The target, an invasion-associated locus B family protein from Alphaproteobacteria, has this sequence: MSILPARTFLTGLGAVAFAIATLPAGAQQTSPARSTHGAWSIICDIPAGATGEQCVMMQNVVAEDRPEVGLSVVVLKTADNKAEILRVLAPLGVLLPNGLGLNVDGKDIGRAYFVRCFQDGCYAEVILEEPLLETLKTGTSATFIVFQTPEEGIGIPVDLKGFGEGFAALP

The starting binder is a nanobody: EVQLVESGGGLVQPGRSLTLSCAASGSSLRLSWSGWYRQAPGKQRELVAAILDFFIRYADSVKGRFTISRDNAKNSIYLQMNSLRPEDTALYYCARRSLFNIDLGYWGQGTQVTVSS

Structure prediction before any mutation:
Amino acid sequence: MSILPARTFLTGLGAVAFAIATLPAGAQQTSPARSTHGAWSIICDIPAGATGEQCVMMQNVVAEDRPEVGLSVVVLKTADNKAEILRVLAPLGVLLPNGLGLNVDGKDIGRAYFVRCFQDGCYAEVILEEPLLETLKTGTSATFIVFQTPEEGIGIPVDLKGFGEGFAALP
Amino acid sequence: EVQLVESGGGLVQPGRSLTLSCAASGSSLRLSWSGWYRQAPGKQRELVAAILDFFIRYADSVKGRFTISRDNAKNSIYLQMNSLRPEDTALYYCARRSLFNIDLGYWGQGTQVTVSS
Repeated sequence: MSILPARTFLTGLGAVAFAIATLPAGAQQTSPARSTHGAWSIICDIPAGATGEQCVMMQNVVAEDRPEVGLSVVVLKTADNKAEILRVLAPLGVLLPNGLGLNVDGKDIGRAYFVRCFQDGCYAEVILEEPLLETLKTGTSATFIVFQTPEEGIGIPVDLKGFGEGFAALP
Repeated sequence: EVQLVESGGGLVQPGRSLTLSCAASGSSLRLSWSGWYRQAPGKQRELVAAILDFFIRYADSVKGRFTISRDNAKNSIYLQMNSLRPEDTALYYCARRSLFNIDLGYWGQGTQVTVSS
């Protein structure tokens, strides 16, 4: 080991050994979720022009057999706080009239219909009324079904662990 | 007013790298789908890469070569383009869409990337 002054350095008796200690913490991702509840993350920000913080609860998932098919599953409250919405962003190319199917723990719950498509994908929405909300709070797993043809549905699993806890924590 | 400004385009040789930047004002990156799109002459505009918080999606043609990232403090997204090929030549746009109001979509003016010897 050389006697080099601490930074010139290479080795000053610990230089080699402690190279592991030099990773700057500040280089990591710095935008963690406000909180995490099982598979669900609460993420908040103050958008430009907003008078206060806005939050969503979300999970991003992909189909196991079609990894190019991914969904962003988002729960949010309307600006007037009178409703809660489940909003799902699906890829372009899905069959719109069939909507987005939902199965929870093996039971067909129904469908959410697409409202708009843009170049980033197609958005489906449903209001989380009491029966649907209770089903999601008490379920273990969900499968969203996107259709490419009337006969072909692609199932995308969504983990419901933490949904109720996260929903209760959503401001 | 939301504004998106792309920069970093230019003429480069095949196999080289470029970094595109998109700075936004007037809206938060964190609760928006943000992404890079490109349009080559005679082709339709296509998604290159998109980011929503930690969720990232790439077009198959750029996987392993391109990396999208963001800096929430600078309200910016970036596209690191490595191993550039002539077929990557296009006008590159950044775009953003609010999770709270999906009718609020914004596009930049585009920055040209040309890959040729």

The site is mostly strands. Target Ile43 and Asp45 meet the binder's first binding loop, CDR1, while target Met58 and Asn60 meet CDR2. CDR3 reaches from target Val56 to Arg116, Phe118, Asp120 and Tyr123, and the framework touches a target loop at Gln119. Numbering is sequential along each chain and follows no antibody scheme. All structures and binding effects here are computed, not measured.

## Design 1: Phe55Leu and Phe100Ile

Carrying Phe55Leu and Phe100Ile, the binder is predicted to attach far more firmly. In CDR2, Leu55 still packs against target Asn60 and adds Ser72. In CDR3, Ile100 keeps target Gln54 and Val56, leaves Cys55 and gains a backbone hydrogen bond to Arg87. Smaller side chains may seat the loops better, though neither edit is tested alone. Both enter the parent sequence, the best so far and the basis for comparison.

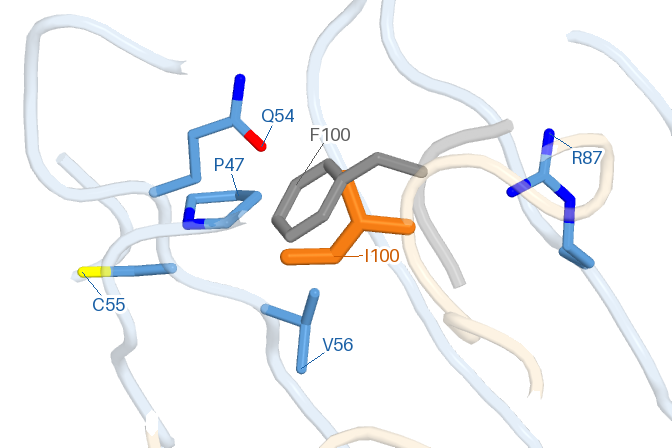
Phe100Ile, with the old side chain gray, the new one orange and target residues, including Gln54, Val56 and Arg87, blue. Dashes in these pictures mark polar contacts in a single prediction; the text goes by what most predictions agree on, which may be fewer bonds.

## Design 2: Leu55Ile

The Leu55Ile variant is expected to bind worse. Ile55 keeps target Asn60 but loses Ser72, perhaps because branching nearer the backbone fits this spot less well. Leu55 stays.

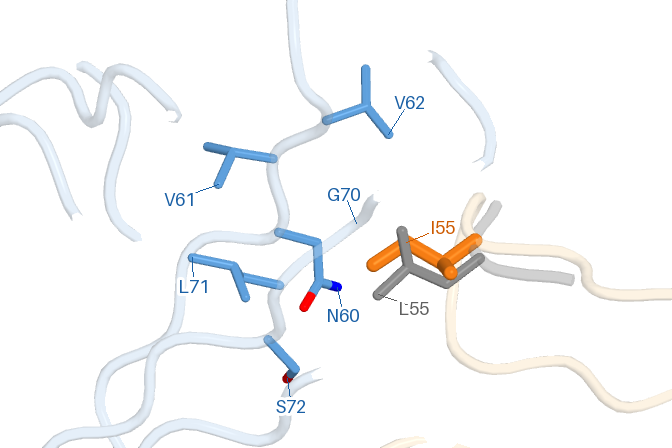
Leu55Ile beside target Asn60 and Ser72.

## Design 3: Leu104Ile and Tyr106Val

What Leu104Ile and Tyr106Val do to predicted binding is strengthen it. Neither old CDR3 residue touches the target steadily, whereas Ile104 rests against target Ala48 and Val106 grazes it. Binder Ile100 also gains target Pro47, suggesting a closer fit to this nonpolar stretch of loop. Both edits join the parent sequence.

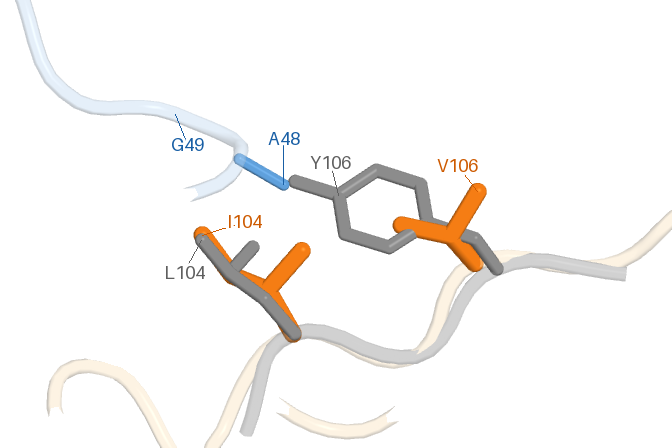
Leu104Ile and Tyr106Val near target Ala48 and Gly49.

## Design 4: Ser98Leu and Leu99Tyr

For Ser98Leu with Leu99Tyr, the prediction is strongly unfavorable. In the parent's CDR3, Ser98 brushes target Pro47, while Leu99 meets target Tyr123 and makes a backbone hydrogen bond to Arg87. The variant cannot be placed reliably, so contacts cannot explain the loss. Neither edit is kept.

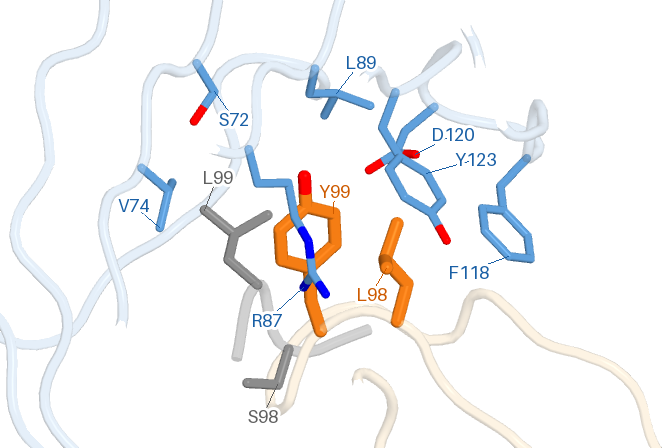
Ser98Leu and Leu99Tyr with target Arg87, Leu89 and Tyr123.

## Design 5: Asp53Ser

With Asp53Ser, the modeled binder attaches far less firmly. Asp53 in CDR2 hydrogen-bonds to target Asn60, but serine only skims Asn60 and Met58, probably being too short to make the bond. Asp53 stays.

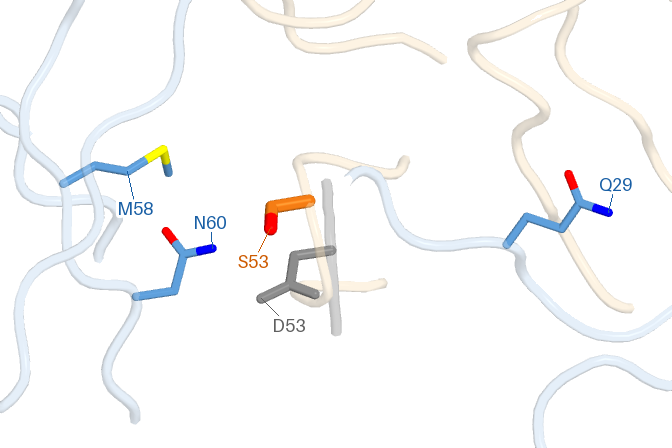
Asp53Ser beside target Met58 and Asn60.

## Design 6: Asp53Asn and Ile104Pro

The variant with Asp53Asn and Ile104Pro is predicted to bind far worse. Asn53 loses the hydrogen bond to target Asn60, Pro104 leaves target Ala48, and the binder shifts. Either the lost charge or proline's rigid backbone could be responsible. Both edits are dropped.

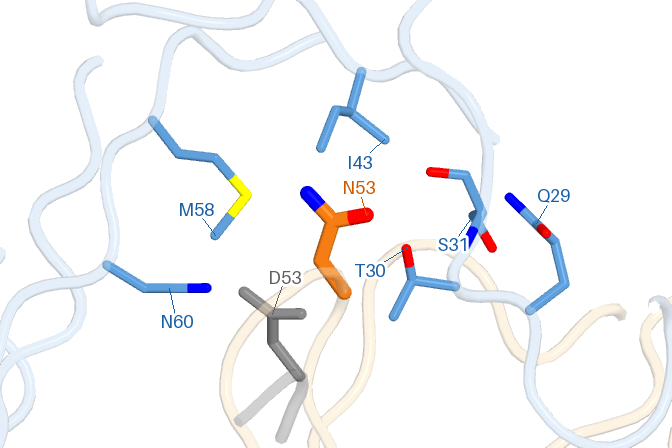
Asp53Asn among target Ser31, Ile43, Met58 and Asn60.

## Design 7: Trp33Tyr and Phe54His

Together, Trp33Tyr and Phe54His greatly weaken computed binding. In CDR1, Tyr33 keeps target Leu89 but loses tryptophan's packing and hydrogen bond with Asp120. In CDR2, Phe54 lies against target Asn60 and Val62, whereas the more polar histidine only grazes Asn60. The binder shifts, and neither edit is kept.

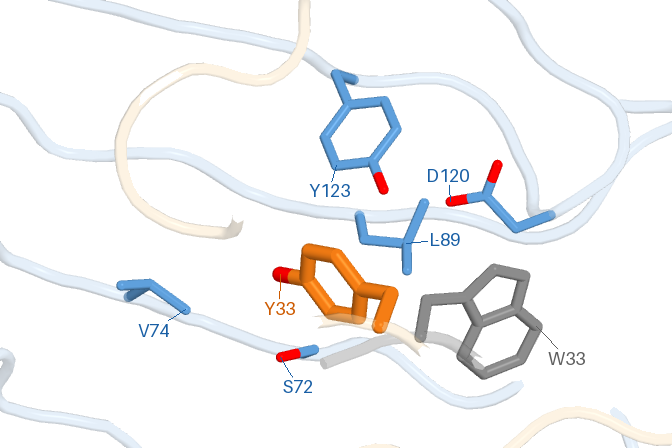
Trp33Tyr near target Leu89 and Asp120.

## Design 8: Phe54Met and Arg57Glu

The CDR2 pair Phe54Met and Arg57Glu is modeled as strongly unfavorable. The binder shifts, and Met54 trades target Asn60 and Val62 for Thr30. Glu57 loses arginine's contacts, including hydrogen bonds to the target backbone at Gln119 and Asp120, and that aspartate may repel it. The parent sequence stands.

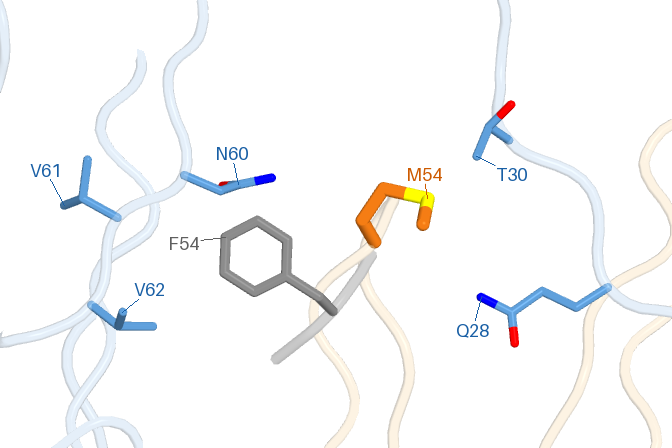
Phe54Met with target Thr30, Asn60 and Val62.

## Design 9: Arg97Val

Carrying Arg97Val, the binder is expected to attach far less firmly. Arg97 in CDR3 lies against target Phe118 and Tyr123 and forms a salt bridge with Asp120. Valine has neither the reach nor the charge, which may be why no dependable binding arrangement emerges. Arg97 stays.

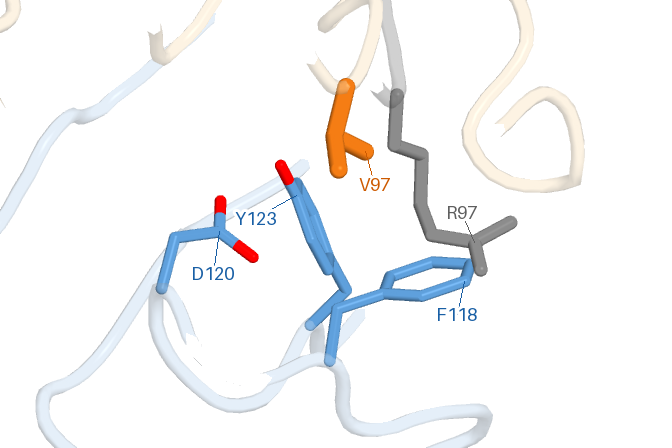
Arg97Val beside target Phe118, Asp120 and Tyr123.

## Design 10: Asn101Tyr and Asp103Lys

The CDR3 variant with Asn101Tyr and Asp103Lys is computed to bind far worse. Tyr101 exchanges a hydrogen bond to target Ala48's backbone for packing against Pro47 and Ala50. Lys103 replaces the salt bridge to target Arg116 with a probably costly meeting of positive charges. Both edits are dropped.

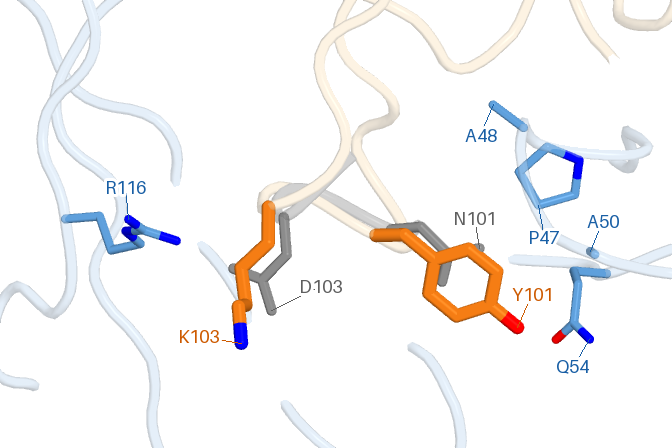
Asn101Tyr and Asp103Lys with target Pro47, Ala48 and Arg116.

## Design 11: Arg30Tyr and Ser98Met

What Arg30Tyr and Ser98Met do to predicted binding is weaken it greatly. In CDR1, Tyr30 meets target Pro32 but gives up Ile43 and a hydrogen bond to Ser31's backbone. Met98 finds no steady partner, and its neighbors Leu99 and Ile100 lose packing, so its bulk may disturb CDR3. Neither edit is kept.

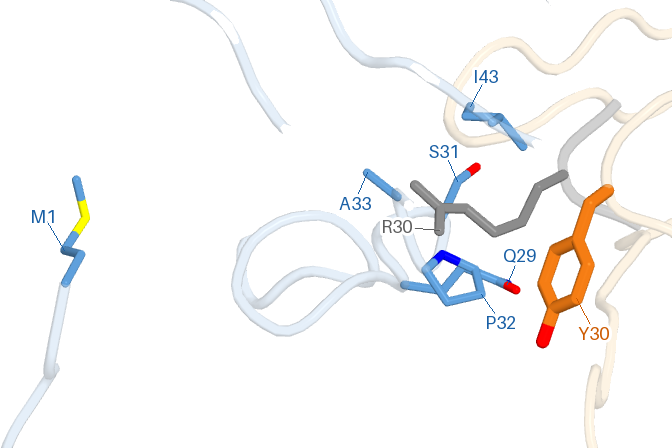
Arg30Tyr near target Ser31, Pro32 and Ile43.

## Design 12: Ser28Lys and Leu99Ser

For Ser28Lys with Leu99Ser, the prediction is strongly unfavorable. In the parent, backbone hydrogen bonds link CDR1's Ser28 to target Asp45 and CDR3's Leu99 to target Arg87. Losing leucine's packing against target Tyr123 could matter, but without a reliable complex the cause stays open. The parent sequence stands.

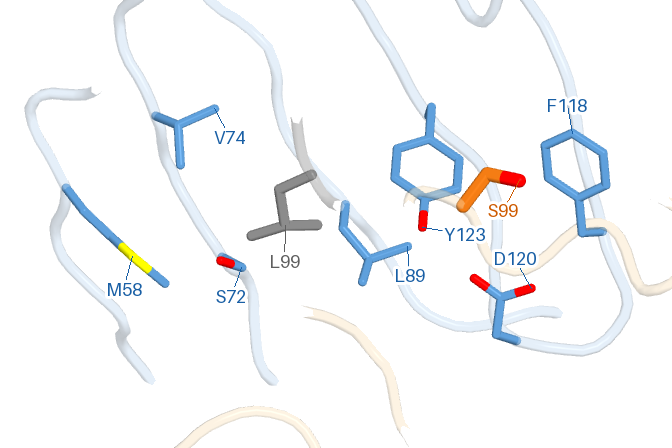
Leu99Ser, with the variant laid onto the earlier design's pose, near target Leu89 and Tyr123.

## Design 13: Leu31Ile and Ile102Trp

With Leu31Ile and Ile102Trp, the modeled binder attaches less firmly. In CDR1, Ile31 keeps target Ile43 and Asp45 but loses Cys44 and Val56. In CDR3, Trp102 spreads beyond target Arg87 and Tyr123 to Val115, Arg116, Phe118 and Glu125. Broader contact at one position need not improve the whole design, and both edits are dropped.

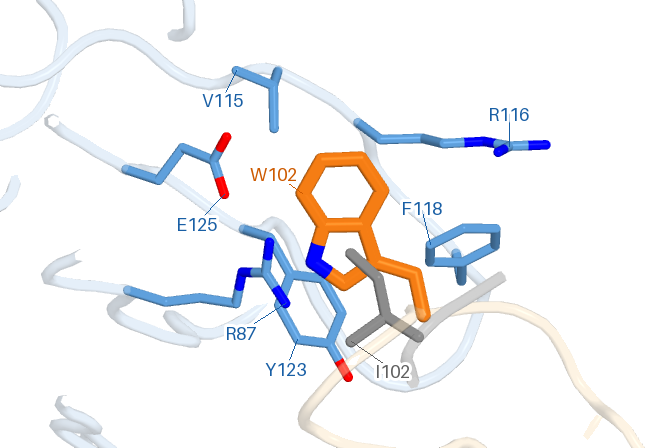
Ile102Trp among target Arg87, Arg116, Phe118 and Tyr123.

## Design 14: Arg30Gly and Ser34Asn

The CDR1 variant with Arg30Gly and Ser34Asn is expected to bind about equally well. Gly30 loses target Ser31 and Ile43, while binder position 34 has no steady contact either way. Binder Leu99 gains target Met58 and Val74, possibly compensating. Neither edit is kept.

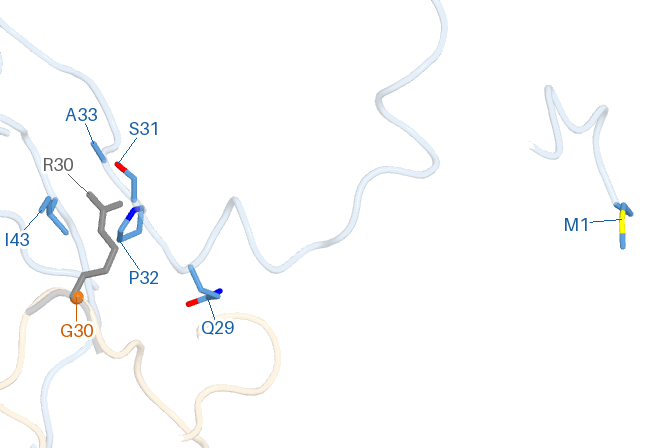
Arg30Gly near target Ser31 and Ile43.

## Design 15: Trp33Ile

Trp33Ile strengthens predicted binding. Ile33 still packs against target Leu89 and Asp120, though the hydrogen bond to Asp120's backbone disappears and binder Leu99 leaves target Tyr123. These contacts do not explain the gain, but a compact nonpolar side chain may fit more easily. Ile33 joins the parent sequence.

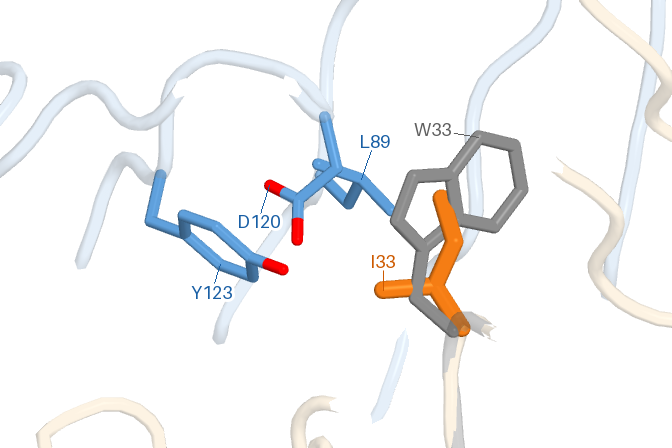
Trp33Ile, with the old binder laid onto the new pose, beside target Leu89 and Asp120.

## Design 16: Ile33Phe and Arg97His

Ile33Phe with Arg97His is modeled as strongly unfavorable. Phe33 keeps isoleucine's partners. His97 retains target Phe118 and Tyr123 but offers Asp120 a hydrogen bond in place of the salt bridge. Lost charge would fit the Arg97Val result, although renewed bulk at binder position 33 may contribute. Both edits are dropped.

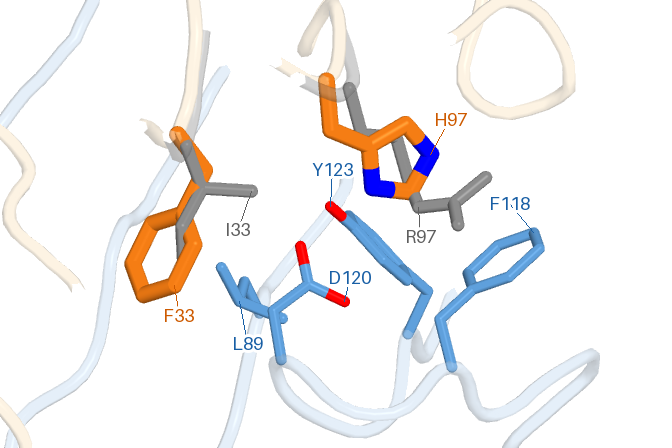
Ile33Phe and Arg97His with target Leu89, Phe118, Asp120 and Tyr123.

## Design 17: Arg57Tyr

Carrying Arg57Tyr, the binder is predicted to attach about as firmly. Tyr57 loses the hydrogen bond to target Asp120's backbone and makes no steady contact, so that bond appears dispensable. Design 8's loss may therefore reflect glutamate's charge or Phe54Met. Arg57 stays.

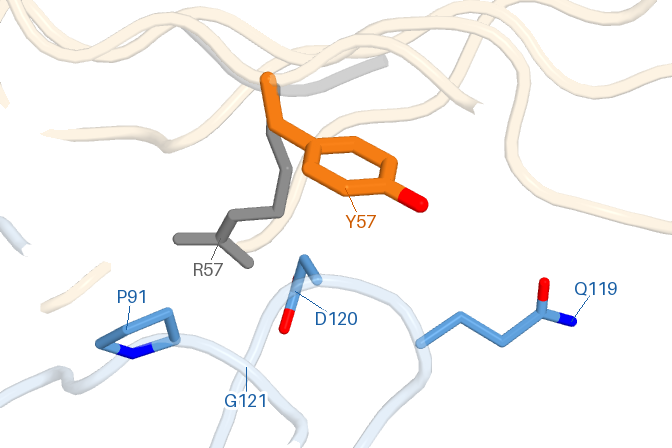
Arg57Tyr near target Gln119 and Asp120.

## Design 18: Ile33Val and Asp103Ser

The variant with Ile33Val and Asp103Ser is computed to bind about equally well. Val33 keeps target Asp120 but loses Leu89. Ser103 hydrogen-bonds to target Arg116, perhaps standing in for the salt bridge. The parent sequence is unchanged.

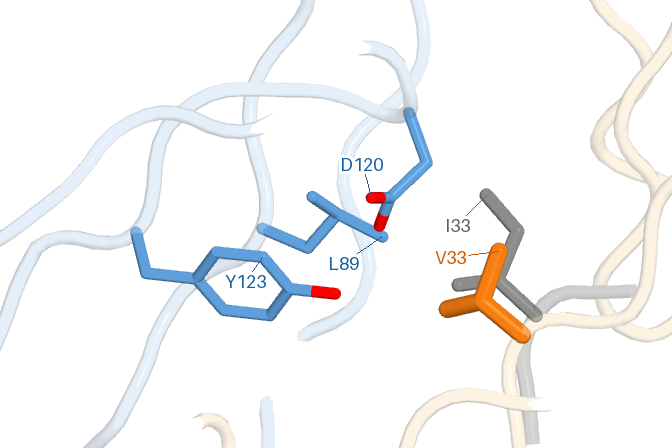
Ile33Val beside target Leu89 and Asp120.

## What this target wants

The best overall is design 15, predicted to bind far better than the start. It carries Trp33Ile, Phe55Leu, Phe100Ile, Leu104Ile and Tyr106Val: EVQLVESGGGLVQPGRSLTLSCAASGSSLRLSISGWYRQAPGKQRELVAAILDFLIRYADSVKGRFTISRDNAKNSIYLQMNSLRPEDTALYYCARRSLINIDIGVWGQGTQVTVSS

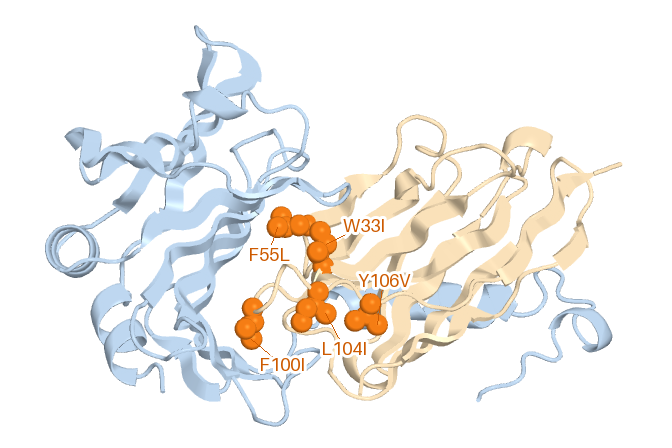
The final complex, with the target pale blue, the binder pale orange and side chains that differ from the start as orange spheres.

The predictions most clearly favor keeping two polar anchors on the binder: Asp53 for target Asn60, and the long, positive Arg97 for target Asp120, Phe118 and Tyr123. Around them, they favor medium-sized aliphatic side chains, with Ile33 against target Leu89 and Leu55 against target Asn60 and Ser72. Paired edits give less direct support to Ile100 against target Val56, to Ile104 and Val106 near target Ala48, and to keeping binder Leu31, Phe54, Leu99 and Ile102. Binder position 103 appears to suit an acidic or small polar partner for target Arg116, while the binder's arginines at 30 and 57 accept some replacements.

The predictions disfavor replacing either anchor or putting isoleucine at binder position 55. Less certainly, they argue against aromatic rings at 33, bulk at 98, negative charge at 57, positive charge at 103 and proline at 104.